The target is an HPt domain-containing protein from unclassified Ignavibacteriota.

Target sequence, possibly one domain of the protein: MQLPNDPFVLELLPEFIEDWIVKLNTEYIEFKAKKDLESMYRLAHTMKGSSYQFGFADLGDIGVEMMAQVKSDDWDGLEQNKEKFRIRLLEIQDFLSQNS

Starting nanobody, numbered sequentially along the chain: QVQLVETGGGLVQPGGSLRLSCAASGFTFSDYVAGWARQVPGKGLEWVSYITRSGNTHYQDSVKGRFTISRDNAKSTVYLQMNSLKPEDTAVYYCATLGLDKDYGMLRRSWGQGTQVTVSS

Co-folded model of the target and the binder:
């Protein structure tokens, strides 16, 4: 698994993971239930930007796909990508706990 | 507005000491990792030292035992005590902070303007 090279970024990684797990269990669910496309788009945009900042291109690419899915009103695709993102976060979290 | 201001640089002979200070304003300093990078003439920017939000310290190998980083969250200030200075420590030293903005979920990185340290006979 490739971790960030920047030690400042690496120090913040556990908090990034935990914060996103919470957002997926709160904000995402709320925006989906309300069909709030504007808020969902902003969430996906933040997912893209913050994931690239942490050096996880695969996570950032999921955010890009979700932004497109919001624009096409593709809620099933959004749910699939949200689950991919969550699974990947849990894999990184598990790796950190085994290698700390 | 976010601002980092370095002080304490100057000219010193080999073996001498300097203490750098970096005063932060415009954000909650205690929530940020803080540290120092340096720009050595003819080379790229390199990390020197950083201190975590909980106070754990880290150093590049070439400065271990000579440099000490500390922070005073009440004064929003990070310090670098530089002892046993060598000519190869000559550089512009930049203060840096990095934090995760809870409201937006994005990293926020800030840099100071730099302070010159010159170690020469």
């Amino acid at each position: 698994m490739q971790l960030p090279n920047d030690p400042f970024v690496l120090e913040l990684l556990p908090e990034f993971i935990e914060d996103w797990i919470v957002k997926l269990n709160t904000e995402y669910i709320e925006f989906k239930a309300k069909k709030d496309l504007e808020s969902m788009y902003r969430l996906a945009h933040t997912m893209k930007g913050s994931s690239y900042q942490f050096g996880f291109a695969d996570l950032g690419d999921i955010g890009v796909e979700m932004m497109a899915q919001v624009k096409s009103d593709d809620w099933d695709g959004l749910e699939q990508n949200k689950e991919k993102f969550r699974i990947r976060l849990l894999e990184i979290q598990d790796f950190l706990s085994q290698n700390s | 507005q976010v601002q980092l201001v370095e002080t304490g640089g100057g000219l010193v002979q080999p073996g001498g000491s300097l203490r750098l200070s970096c005063a932060a304003s415009g954000f909650t300093f205690s929530d940020y990792v803080a540290g120092w990078a340096r720009q050595v003439p003819g080379k790229g920017l390199e990390w020197v030292s950083y201190i975590t939000r909980s106070g754990n310290t880290h150093y590049q190998d070439s400065v271990k035992g000579r440099f000490t980083i500390s922070r005073d969250n009440a004064k929003s200030t990070v310090y670098l005590q530089m002892n046993s200075l060598k000519p190869e420590d000559t550089a512009v030293y930049y203060c840096a902070t990095l934090g995760l903005d809870k409201d937006y979920g994005m990293l926020r990185r800030s840099w100071g303007q730099g302070t010159q340290v010159t170690v020469s006979s």

All structures and binding effects described here come from computation, not from measurement.

## Mutant 1: L98R

The binder's L98, in CDR3, rests against target F8, V9 and L12. What does L98R do to binding?

Prediction: Computed binding goes down, so the starting design stays the reference. R98 keeps only F8 of those partners and forms a salt bridge with target D6, while binder R109 loses its own. The substitution probably gives up hydrophobic packing merely to swap one bridge for another.

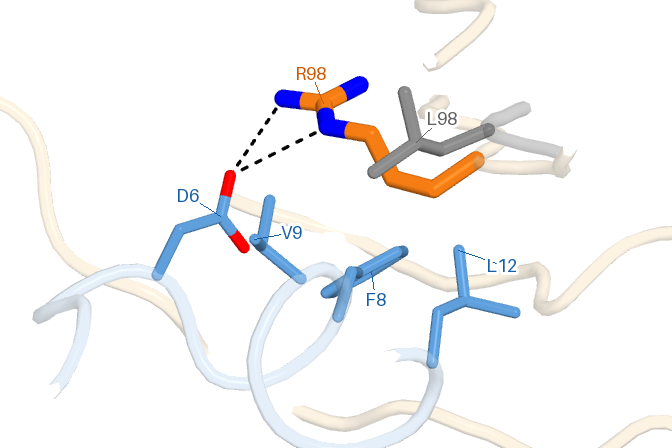
L98R beside target D6, F8, V9 and L12, with the old side chain gray, the new one orange and target residues blue. Throughout, dashed lines are the polar contacts of just the one model drawn; only those that persist from model to model count as bonds in the text.

## Mutant 2: Y50W

In CDR2, binder Y50 lies against target P7 and F8. How does Y50W compare?

Prediction: It brings a predicted gain and becomes the reference. W50 meets the same residues, and its broader ring may cover their nonpolar surfaces more fully.

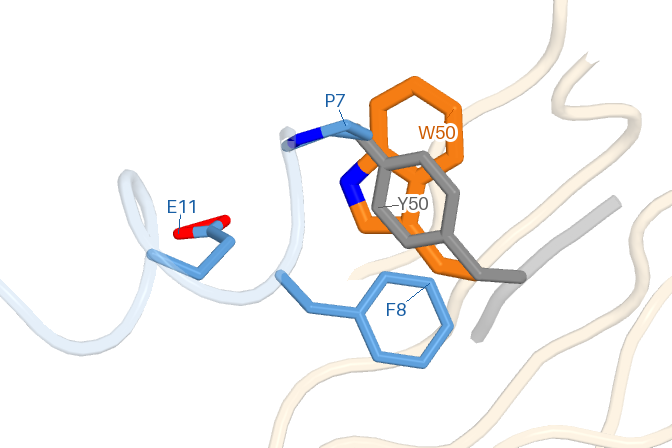
Y50W with target P7, F8 and E11.

## Mutant 3: G35P+L107I

Binder G35 in CDR1 only grazes target F8. L107 in CDR3 contacts target V9, Q53 and F54, with a backbone hydrogen bond to Q53. What follows from G35P+L107I?

Prediction: The predicted loss is large, and no reliable bound structure emerges. Proline may distort the backbone, or isoleucine's earlier branching may fit poorly, but the effects cannot be separated.

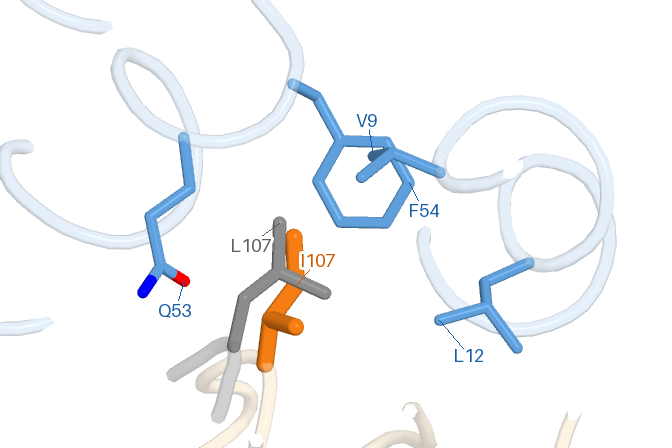
L107I with target V9, L12, Q53 and F54.

## Mutant 4: V33R+R53L

Binder V33 in CDR1 touches target F8, E11 and L12, while R53 in CDR2 touches L12 and forms a salt bridge with target E15. How does V33R+R53L fare?

Prediction: Computed binding drops sharply, leaving the binder's placement uncertain. A long, charged arginine may suit valine's largely nonpolar site badly, though this pair alone cannot assign blame.

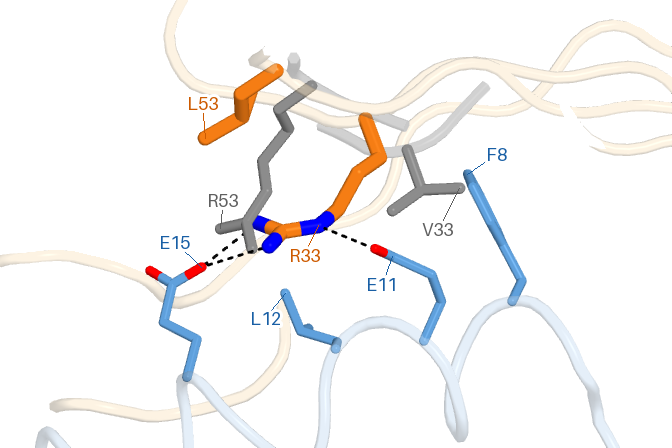
V33R+R53L with target F8, E11, L12 and E15.

## Mutant 5: V33M

What if binder V33, against target F8, E11 and L12, stays hydrophobic but lengthens through V33M?

Prediction: The result is a predicted loss. M33 keeps those partners, but binder A96 loses contact with F8, suggesting that the extra length disturbs nearby packing.

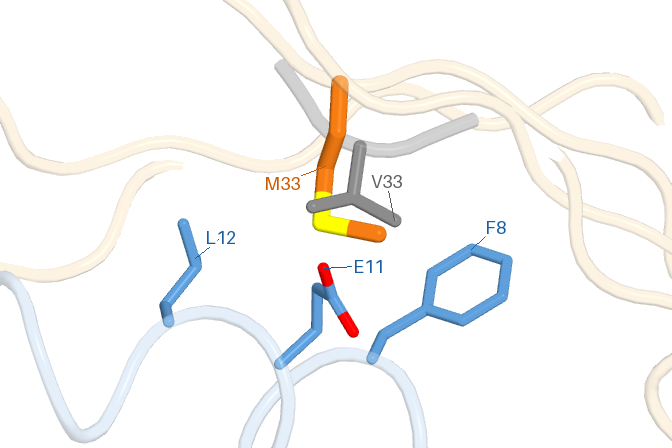
V33M with target F8, E11 and L12.

## Mutant 6: A96I

The binder's small A96, in CDR3, sits against target F8. Which way does A96I move binding?

Prediction: Computed binding goes down. I96 still reaches F8, but the binder's framework residue W47 no longer does. As at position 33, added bulk seems to cost a neighbor its contact.

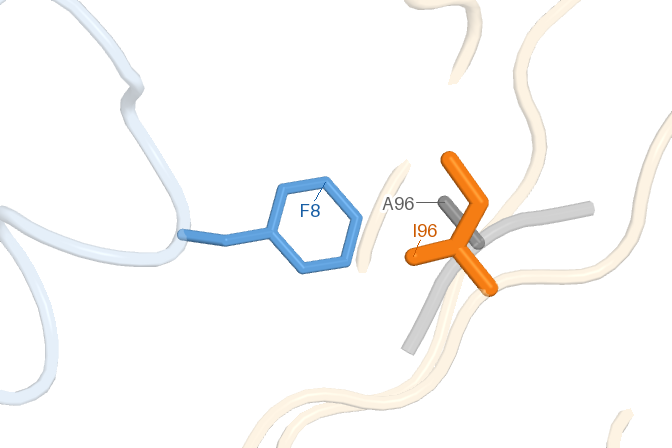
A96I beside target F8.

## Mutant 7: T97M

Binder T97 in CDR3 makes only marginal contact with target F8. Does T97M matter?

Prediction: It gives a predicted loss. M97 is just as peripheral to F8, so the contacts do not explain the result.

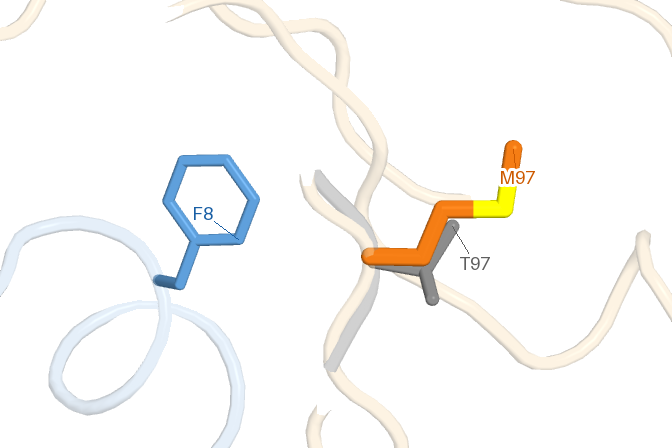
T97M beside target F8.

## Mutant 8: R53L

Binder R53 leans on target L12 and pairs its charge with target E15. What does R53L do alone?

Prediction: Computed binding is about level, and the reference keeps R53. L53 only brushes L12 and E15, so the salt bridge appears to add little, perhaps because water competes for the charges. This points to V33R, alone or in combination, as the likely problem in mutant 4.

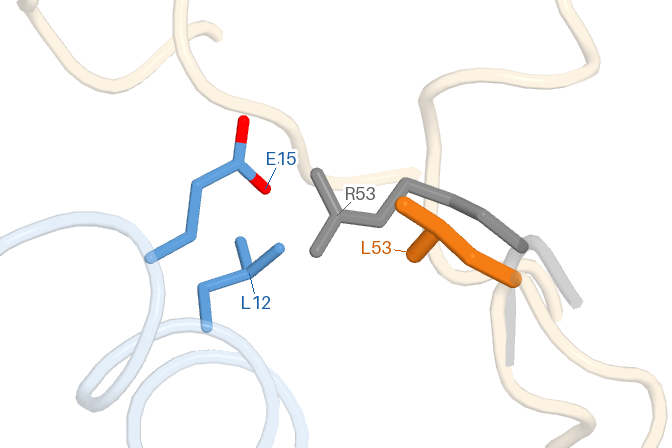
R53L with target L12 and E15.

## Mutant 9: T97S+R109I

In the binder's CDR3, T97 skims target F8 and R109 forms a salt bridge with target D6. What is the effect of T97S+R109I?

Prediction: A large predicted loss follows, with no dependable model of the complex. Isoleucine cannot pair with the negative charge of D6, a plausible cause, although T97S may contribute.

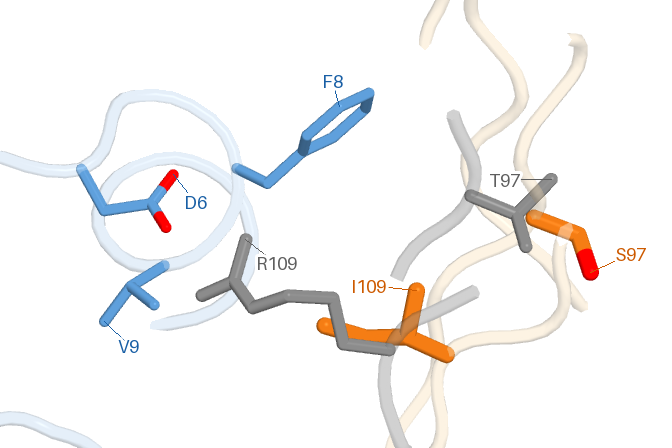
T97S+R109I with target D6, F8 and V9.

## Mutant 10: W50L+A96F

Binder W50 covers target P7 and F8, and binder A96 also meets F8. What happens when W50L+A96F removes an aromatic side chain at one site and adds one at the other?

Prediction: Computed binding falls steeply, and the new contacts cannot be read with confidence. Leucine may cover too little surface, while phenylalanine may crowd a site where isoleucine is already unfavorable.

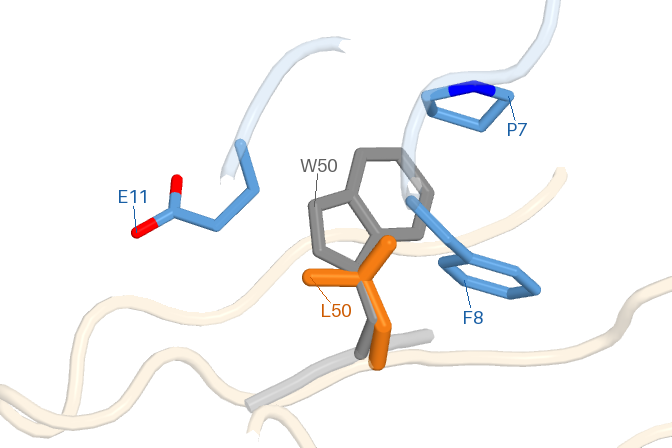
W50L with target P7, F8 and E11.

## Mutant 11: G99K

Binder G99 in CDR3 hardly reaches target L12. What does adding a side chain through G99K do?

Prediction: Computed binding goes up, and G99K joins Y50W in the reference. K99 itself remains marginal to L12, but binder K102 now rests on target D19. The benefit may be indirect, with the replacement of flexible glycine steadying or shifting the loop.

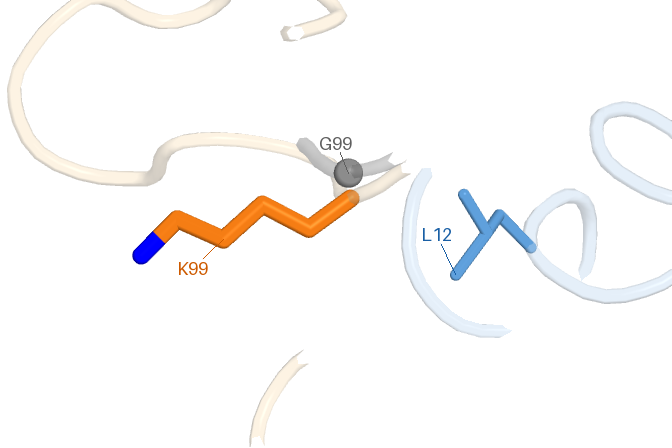
G99K beside target L12.

## Mutant 12: V33P+L98V

Binder V33 contacts target F8, E11 and L12, and binder L98 contacts target F8, V9 and L12. How does V33P+L98V compare with the reference?

Prediction: There is a large predicted loss, and the binder finds no convincing placement. Proline could strain CDR1 and the shorter valine could leave a gap, but neither is tested alone.

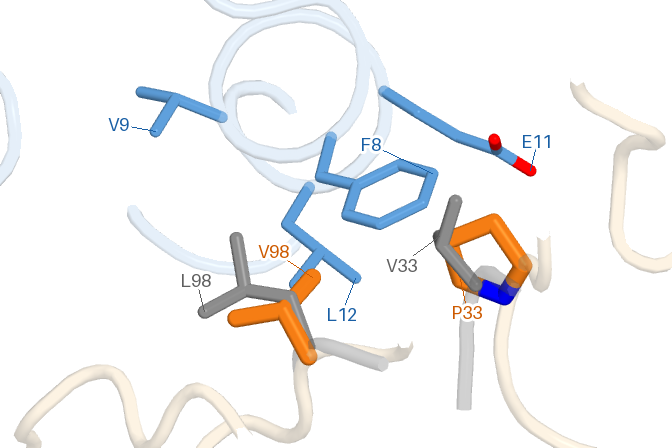
V33P+L98V with target F8, V9, E11 and L12.

## Mutant 13: N56T+L100Y

Binder N56 in CDR2 has no lasting contact with the target, whereas L100 in CDR3 lies against target E15, F16 and F54. What comes of N56T+L100Y?

Prediction: The pair yields a predicted gain, and both substitutions enter the reference. Y100 keeps leucine's partners, adds packing against target D19 and hydrogen-bonds to target D19 and W20. Binder K102 gains a backbone hydrogen bond to target K23, while binder M106 leaves target G49, S50 and Q53. Since T56 still makes no stable contact, tyrosine is the likelier contributor, though this pair does not isolate it.

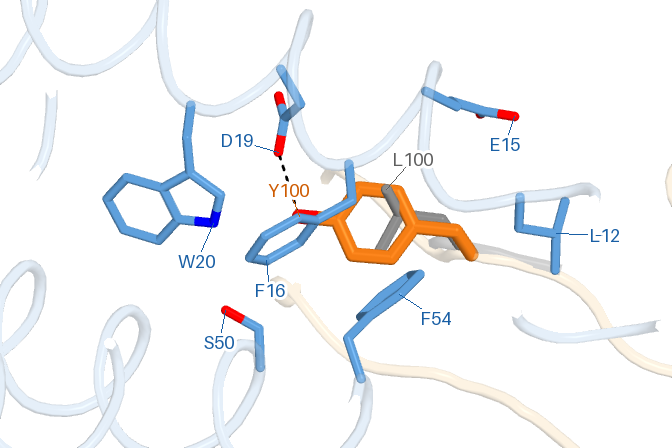
L100Y with target residues including E15, F16, D19, W20 and F54.

## Mutant 14: R53L

In the current reference, binder R53 engages the target only through its salt bridge with E15. What does R53L do in this setting?

Prediction: Computed binding is essentially unchanged, and R53 stays. L53 has no persistent target contact, again suggesting that this bridge is dispensable.

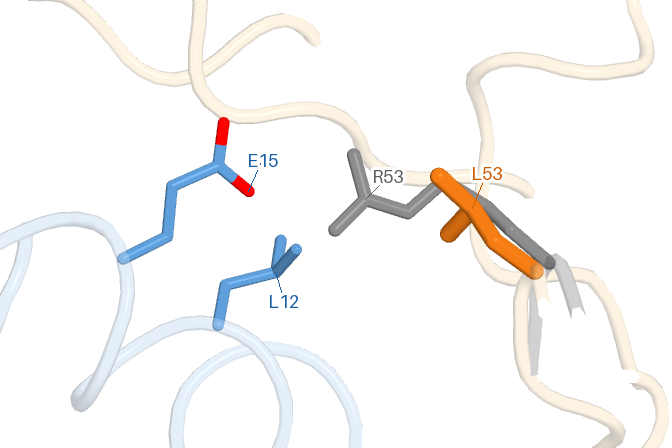
R53L near target L12 and E15.

## Mutant 15: R109N

Binder R109 pairs with the charge of target D6. How does the shorter, neutral but still polar side chain of R109N fare?

Prediction: Computed binding goes down a long way. N109 has no stable target contact, and binder W47, H58 and A96 lose their respective contacts with target D6, E11 and F8. Binder G105 gains a backbone hydrogen bond to target S50 and M106 returns to target G49 and S50, without making up the loss. The D6 bridge probably helps hold the surrounding interface in position.

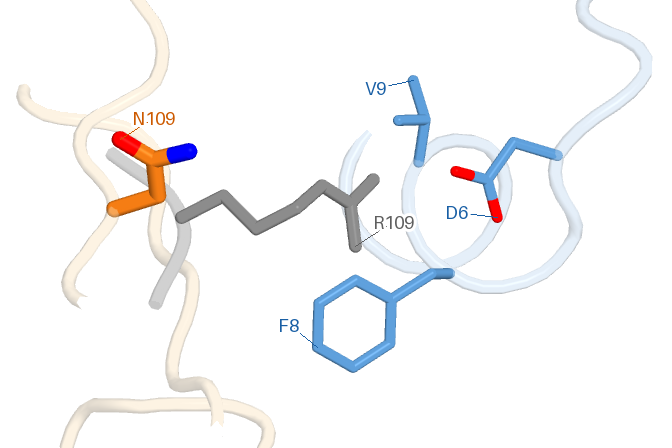
R109N with target D6, F8 and V9.

## Mutant 16: Y100L

Binder Y100 contacts target E15, F16, D19 and F54 and hydrogen-bonds to target D19 and W20. What happens when Y100L restores leucine while T56 remains?

Prediction: The reversal is a predicted loss, so Y100 stays. L100 touches only E15, F16 and F54, and binder K102 loses its bond to target K23, although binder M106 regains target G49, S50 and Q53. This isolates a benefit of tyrosine, probably from combining ring packing with hydrogen bonds that leucine's side chain cannot make.

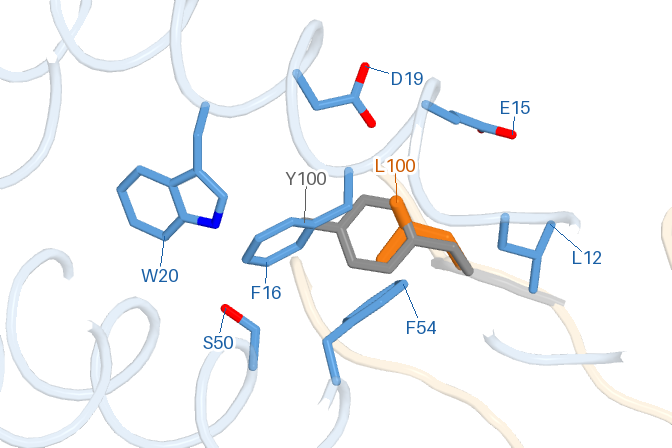
Y100L with target residues including E15, F16, D19, W20 and F54.

## What the predictions favor

The best design is Y50W+N56T+G99K+L100Y, with a large predicted gain over the start and a confidently modelled interface.

Final sequence: QVQLVETGGGLVQPGGSLRLSCAASGFTFSDYVAGWARQVPGKGLEWVSWITRSGTTHYQDSVKGRFTISRDNAKSTVYLQMNSLKPEDTAVYYCATLKYDKDYGMLRRSWGQGTQVTVSS

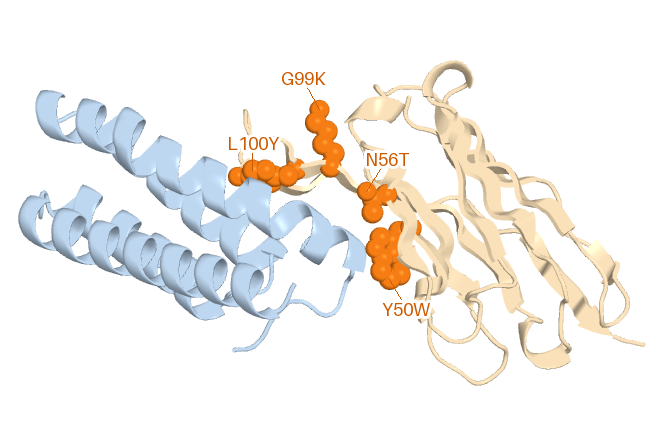
The final complex, with the target pale blue, the binder pale orange and side chains that differ from the start as orange spheres.

The predictions favor a closely fitted hydrophobic surface around target F8 and its neighbors P7, V9 and L12. Binder V33, W47, W50, A96 and L98 supply it, and size matters by position: a broad aromatic at 50, compact side chains at 33 and 96, and leucine at 98.

Among polar contacts, they favor arginine at binder position 109 to pair with target D6, and tyrosine at 100 to bond with target D19 and W20 while packing against F16 and F54. Lysine is preferred to glycine at 99, apparently indirectly. Binder R53 can give up its salt bridge at little predicted cost, and T56 has no demonstrated benefit of its own. Binder T52, H58, K102 and L107 also contact the target, but none is varied alone.

The predictions argue against extra bulk at binder positions 33 and 96, methionine at 97, arginine at 98 and removing the charge at 109. Prolines at 33 and 35 also warrant caution, though their large predicted losses come only from paired substitutions.